# Designing a minibinder against a xylose isomerase-like TIM barrel protein

The target is a xylose isomerase-like TIM barrel domain-containing protein from Streptococcus criceti.

Target sequence: MLANVYDLGLRRFEVRREFINDKRTELSGLKKKADIYGISLFYSINEDLFVNSKVNPLLPVLFEEARSLAAPFIKLNTGNSQGVTEQELKKLSAFPLDEIDIRVENNQMPFHASLANCQQTMNMIRNVALPISFVFDTGNWA

Starting minibinder: MPLHNIIGFRLIPKPDRPEEEEVDLEPIVVQKSKKPFTKEELREGLRIYRERRREFLEALRRLRRR

Modelled complex:
């Protein structure tokens, strides 16, 4: 998977979770190959950070997976932040955010890509002083 | 499946000034399937990435105020 990336002088590869079957075996295998080539791995997850007005319960699993990739952050869709309370947001403090950051992006669905939803999410994050940031991935541009 | 968007770069808006974003122009190969990319696919992706980067930087230059 990574030999041609290396040969073309590229040193960053984003793993997409939806293409990984056996997370325990395949993620650590990718990390070993990436180390041979000096390639930095990133982790993109097709899940929402907020689900039903709560922090997604999958997050502990996602952090474990990102750690096996040595990814510096996990990247998710924001999801619908309406109804998410400050108390709910503070649950994110239970994760090792100084080791692995959370990055959010607007997905291309109109509901998730709305400017108002993005701005509201940023305001809520600022209010609880969490080190969470947005990312815009040019790979999603049409 | 279009070959554009297999190599991209990242924009990270600043929390307090979203129009001032951190731009990380280092190319990132983005997985699109379970199959490894061929060298031909990566060369084409690099060509497209360089064009997109050039267009993006030109657009930023036009938006700057004096």
């Amino acid at each position: 998977m990574l030999a041609n990336v290396y040969d073309l002088g590229l040193r960053r590869f984003e793993v997409r979770r939806e293409f990984i079957n056996d997370k325990r075996t395949e993620l650590s295998g990718l990390k070993k190959k990436a180390d041979i080539y000096g390639i930095s791995l990133f982790y993109s997850i097709n899940e929402d950070l907020f689900v039903n007005s709560k922090v997604n319960p999958l997050l502990p699993v996602l952090f474990e997976e990102a750690r096996s990739l040595a990814a510096p952050f996990i990247k998710l869709n924001t999801g619908n932040s309406q109804g998410v309370t400050e108390q709910e947001l503070k649950k994110l403090s239970a994760f090792p955010l100084d080791e692995i950051d959370i990055r959010v992006e607007n997905n291309q669905m109109p509901f998730h890509a709305s400017l108002a939803n993005c701005q509201q999410t940023m305001n809520m994050i600022r209010n609880v002083a969490l080190p969470i940031s947005f990312v815009f991935d040019t790979g999603n541009w049409a | 499946m279009p070959l554009h968007n297999i190599i991209g770069f990242r924009l990270i808006p600043k929390p307090d000034r979203p129009e001032e974003e951190e731009v990380d122009l280092e190319p990132i190969v983005v997985q699109k399937s379970k199959k490894p990319f061929t060298k031909e696919e990566l060369r084409e992706g690099l060509r497209i990435y360089r064009e997109r980067r050039r267009e993006f930087l030109e657009a930023l230059r036009r938006l700057r105020r004096r």

All structures and changes in binding described here are computed, not measured.

## The strand beside target F134 and F136

The first mutant is P13I. In the binder's first strand, P13 rests against target F134 and F136. The mutation is likely an improvement. I13 keeps the F136 contact, reaches target M122 and forms a backbone hydrogen bond with F134. Proline lacks an amide hydrogen, so isoleucine probably helps by extending the strand pairing while offering a nonpolar side chain. This mutant becomes the incumbent, the best design so far.

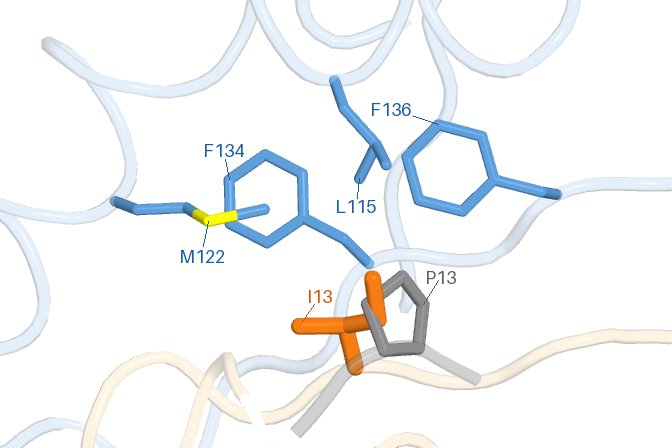
P13I near target M122, F134 and F136, with the old side chain gray, the new one orange and target residues blue. The close-ups each come from a single predicted structure, whose polar contacts are dashed; the description keeps to bonds found in a majority of the models.

## The loops and the helix

F9T+V29K changes two binder loops. F9 lies against target T138 and hydrogen-bonds to it through the backbone, while V29 touches target V5, L10 and F13 and pairs with the backbone of R12 and E14. Carrying both mutations, the binder is predicted to bind far more weakly than the incumbent. T9 loses its hydrogen bonds, and K29 loses L10 while bringing charge to a nonpolar patch. Either could be responsible.

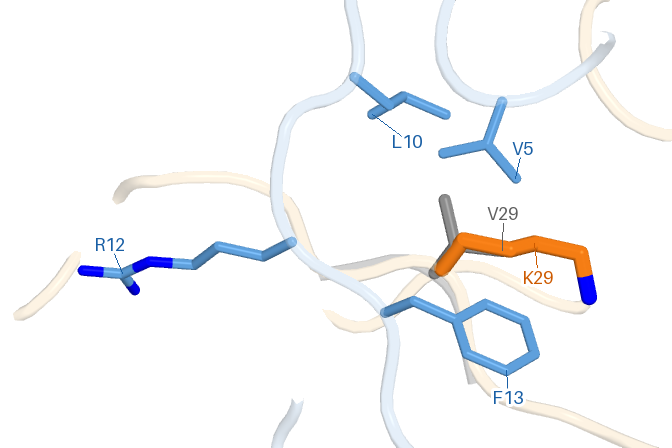
V29K beside target V5, L10, R12 and F13.

Next comes Q31I+R52V. Binder Q31 touches target F13 and F19 and hydrogen-bonds to the backbone of E14 and R16, whereas R52, in the helix, only grazes target T138, G139 and W141. Here predicted binding suffers greatly. I31 adds contact with target M1 but loses the hydrogen bonds, and V52 remains peripheral. Disrupted backbone pairing is a plausible cause, though neither mutation is tried alone.

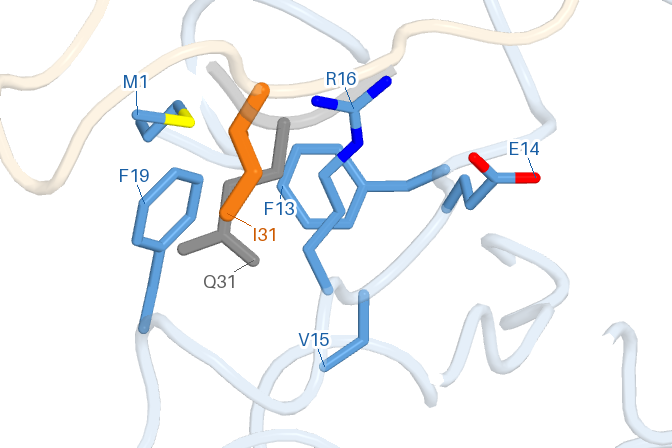
Q31I among target M1, F13, E14, R16 and F19.

K39V alters a helix residue that touches target N4 and L8 and forms a salt bridge with D7. As far as predicted binding goes, it is neutral. V39 keeps N4 and L8 but gives up D7, suggesting that this salt bridge contributes little.

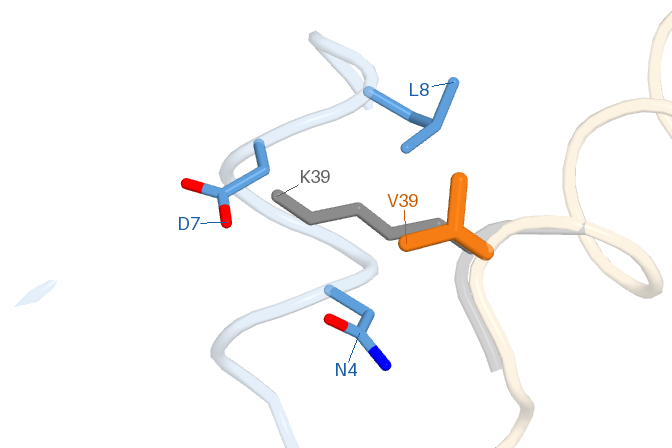
K39V beside target N4, D7 and L8.

F9M replaces only the binder's aromatic ring next to target T138. It is likely a setback. M9 still touches T138 and keeps the backbone pairing, but an additional hydrogen bond to that residue disappears. A flexible side chain may hold the loop in place less well than a ring.

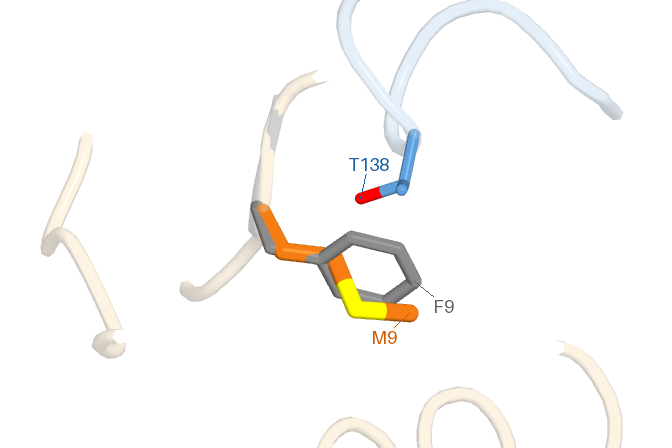
F9M next to target T138.

F9K+F37Y changes the same residue at target T138, along with binder F37, whose backbone hydrogen-bonds to target N4. With this pair, the binder is expected to be impaired in binding. Both new residues keep the old contacts, so those do not explain the loss. The result is consistent with a preference for phenylalanine at position 9, although F37Y may contribute.

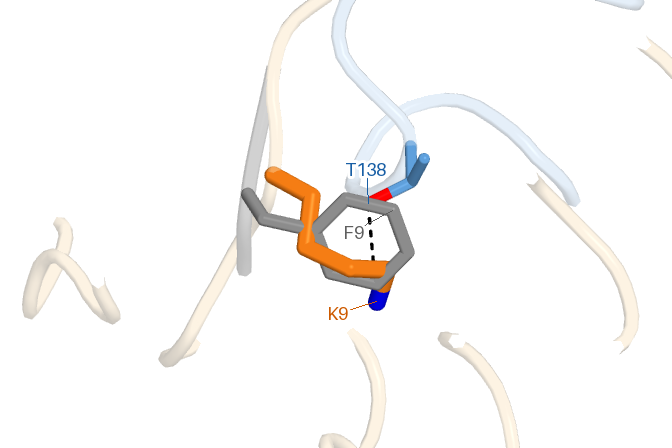
F9K next to target T138.

In I12S+K34P, binder strand residue I12 touches target R103, and loop residue K34 touches target F19 and hydrogen-bonds to N21. Computed binding is essentially unaffected. S12 contacts target V135 instead, while P34 keeps F19 and loses N21. Neither original side chain appears essential.

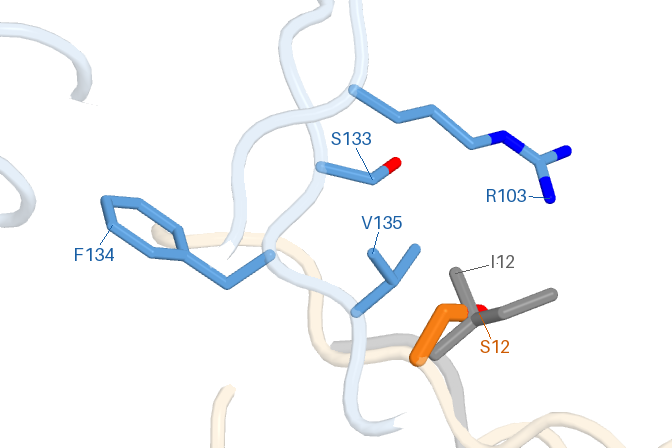
I12S near target R103, S133, F134 and V135.

V30S changes a binder loop residue lying against target R16. For binding, the mutation is predicted to be neutral. S30 only brushes target E14 and D137, so the valine contact is probably dispensable.

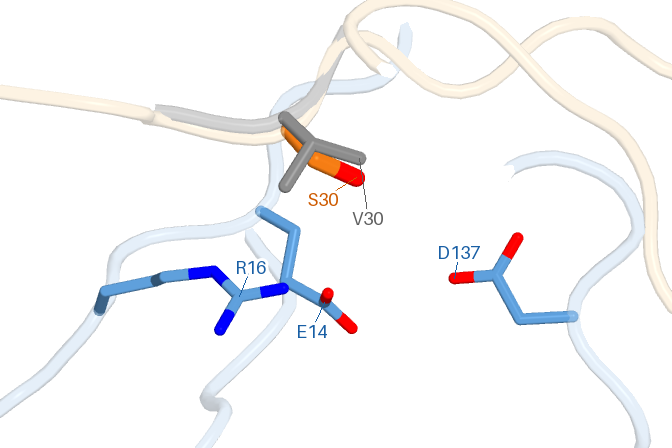
V30S near target E14, R16 and D137.

F9T+L46W again replaces the ring at target T138, together with a helix leucine that touches target L8 and L10. The pair is likely a major setback. T9 keeps the backbone hydrogen bonds this time and adds a side-chain bond to T138, while W46 loses L8. Tryptophan may fit poorly, but the missing F9 ring could matter as well.

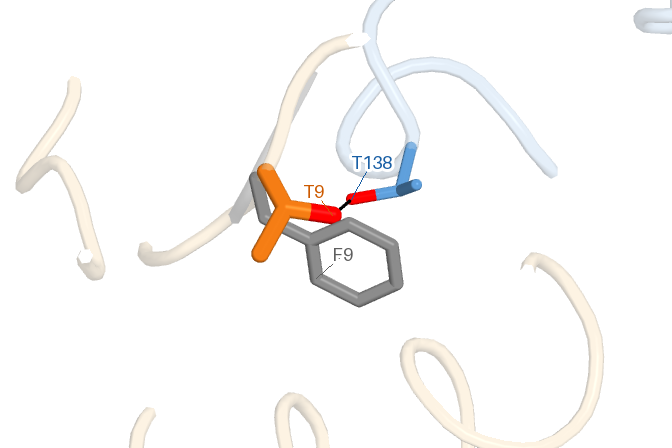
F9T next to target T138.

## Charged and nonpolar surfaces

In R10Y+P27V, binder strand residue R10 forms salt bridges with target E14 and D137 and touches K75 and V135, while loop residue P27 touches target L10. Carrying these mutations, the binder is modelled as severely impaired in binding. Y10 hydrogen-bonds to E14 and reaches target F42 and F73, but cannot form salt bridges. V27 keeps L10. Losing the charge or the proline's rigidity may outweigh the added aromatic contact.

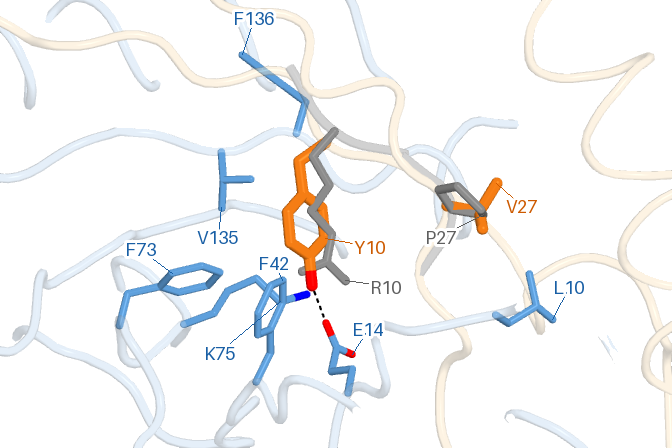
R10Y+P27V with target L10, E14, F42, F73, K75 and V135.

L42E changes a helix leucine that sits against target N4 and V5. Predicted binding suffers badly. E42 loses those contacts and touches target L8 instead, while binder K39 slips away from N4 and L8. A carboxylate is costly to bury and would lie near the acidic target D7, so it probably unsettles the helix's seating.

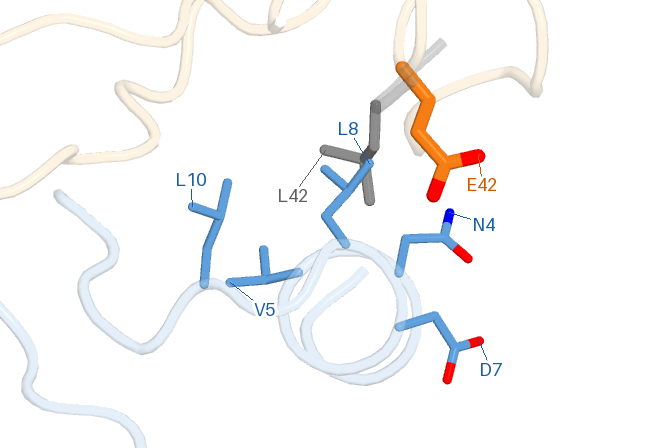
L42E beside target N4, V5, D7, L8 and L10.

## The loops near target R12, R126 and D137

In D16Y+I28Q, binder D16 scarcely reaches target R126, and I28 lies against target R12 and F42. Where modelled binding is concerned, the pair is neutral. Y16 meets target A129, L130 and P131, and Q28 keeps the old contacts and hydrogen-bonds to target E14. Binder R10 loses its salt bridges, however. Gains and losses may cancel, or those bridges may matter less than they appear to.

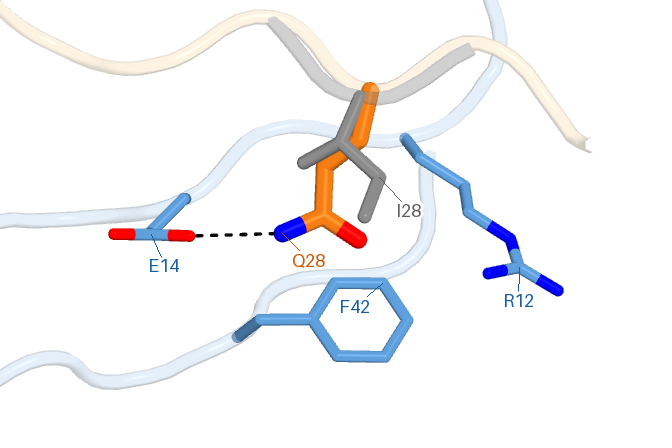
I28Q beside target R12, E14 and F42.

G8T+I28T pairs a change at binder G8, which only skims target T138, with another at I28, against target R12 and F42. This is likely an improvement. T8 touches and hydrogen-bonds to target D137, and T28 preserves the isoleucine's contacts. A hydroxyl suits an aspartate, making T8 a plausible source of the gain, but neither mutation is isolated. Both join P13I in the new incumbent.

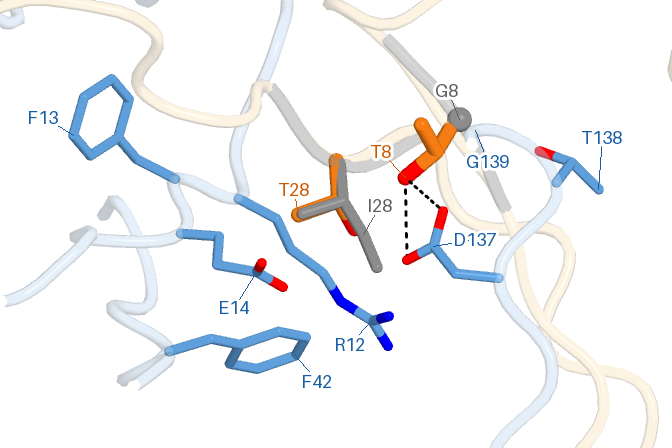
G8T+I28T with target R12, E14, F42, D137 and T138.

## The loop over target F19

Q31M replaces the binder glutamine that touches target F13, R16 and F19 and bonds to the backbone of E14 and R16. Carrying it, the binder is predicted to be about unchanged in binding. M31 loses R16, gains target V15 and retains the E14 pairing. Since I31 loses that pairing in a much poorer mutant, the backbone interaction may matter more than the glutamine's amide.

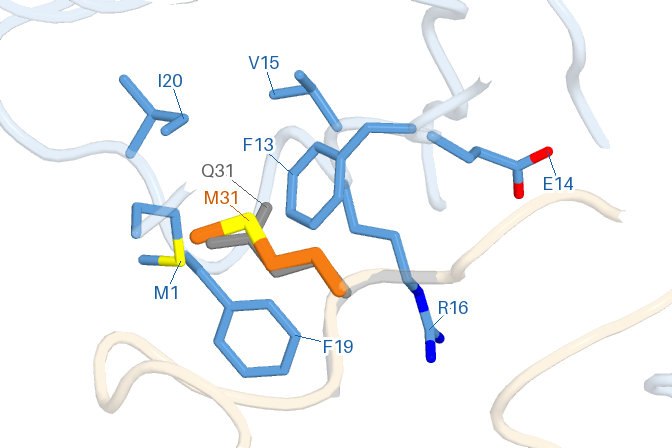
Q31M among target F13, E14, V15, R16 and F19.

Q31M+K32P repeats that mutation and also replaces binder K32, whose positive charge sits close to target R16. Binding is computed to be largely unaffected. M31 spreads to target M1 and I20 and still pairs with E14, while P32 touches M1. Neither the wider contact nor the removal of a like charge brings an evident gain.

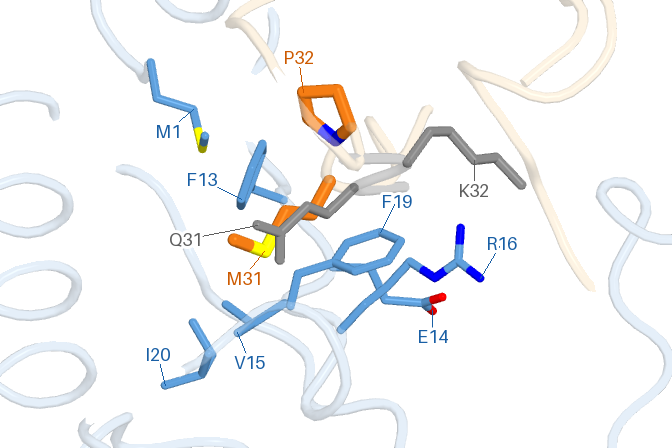
Q31M+K32P with target M1, F13, E14, R16, F19 and I20.

K32I+S33R replaces the same lysine near target R16, plus binder S33, which hardly meets target F19. It is likely a wash. Both new residues merely graze F19, suggesting that these positions lie at the edge of the interface.

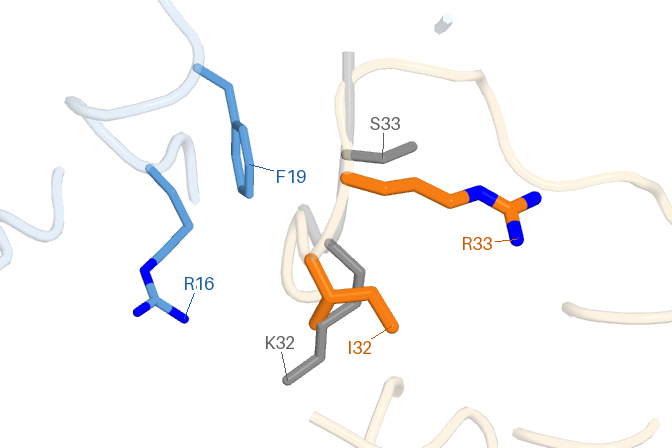
K32I+S33R near target R16 and F19.

## The interface as a whole

The best design carries G8T+P13I+I28T. It is predicted to bind far better than the starting design, and its modelled interface is confident.

Final sequence: MPLHNIITFRLIIKPDRPEEEEVDLEPTVVQKSKKPFTKEELREGLRIYRERRREFLEALRRLRRR

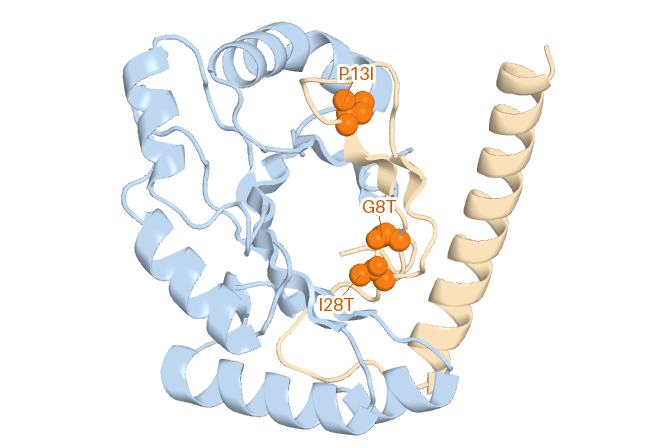
The final complex, with the target pale blue, the binder pale orange and side chains that differ from the start as orange spheres.

The predictions favor a binder that pairs its backbone with two target strands: binder F9, L11 and I13 along target F134 to T138, and binder V29 and Q31 along target R12 to E14. They favor isoleucine over proline at binder position 13, phenylalanine at 9, and leucine at 42, against target N4 and V5. Threonines at 8 and 28 are favored as a pair, with T8 bonding to target D137. Position 31 accepts glutamine or methionine.

More tentatively, because these residues change only in pairs, the predictions support keeping binder R10 near target D137, P27 against target L10, and the compact nonpolar V29 and L46 on the patch formed by target V5, L8 and L10. Binder positions 12, 16, 30, 32 to 34 and 39 appear tolerant. The changes to avoid are those that remove the F9 ring, break backbone pairing or put charge on that nonpolar patch.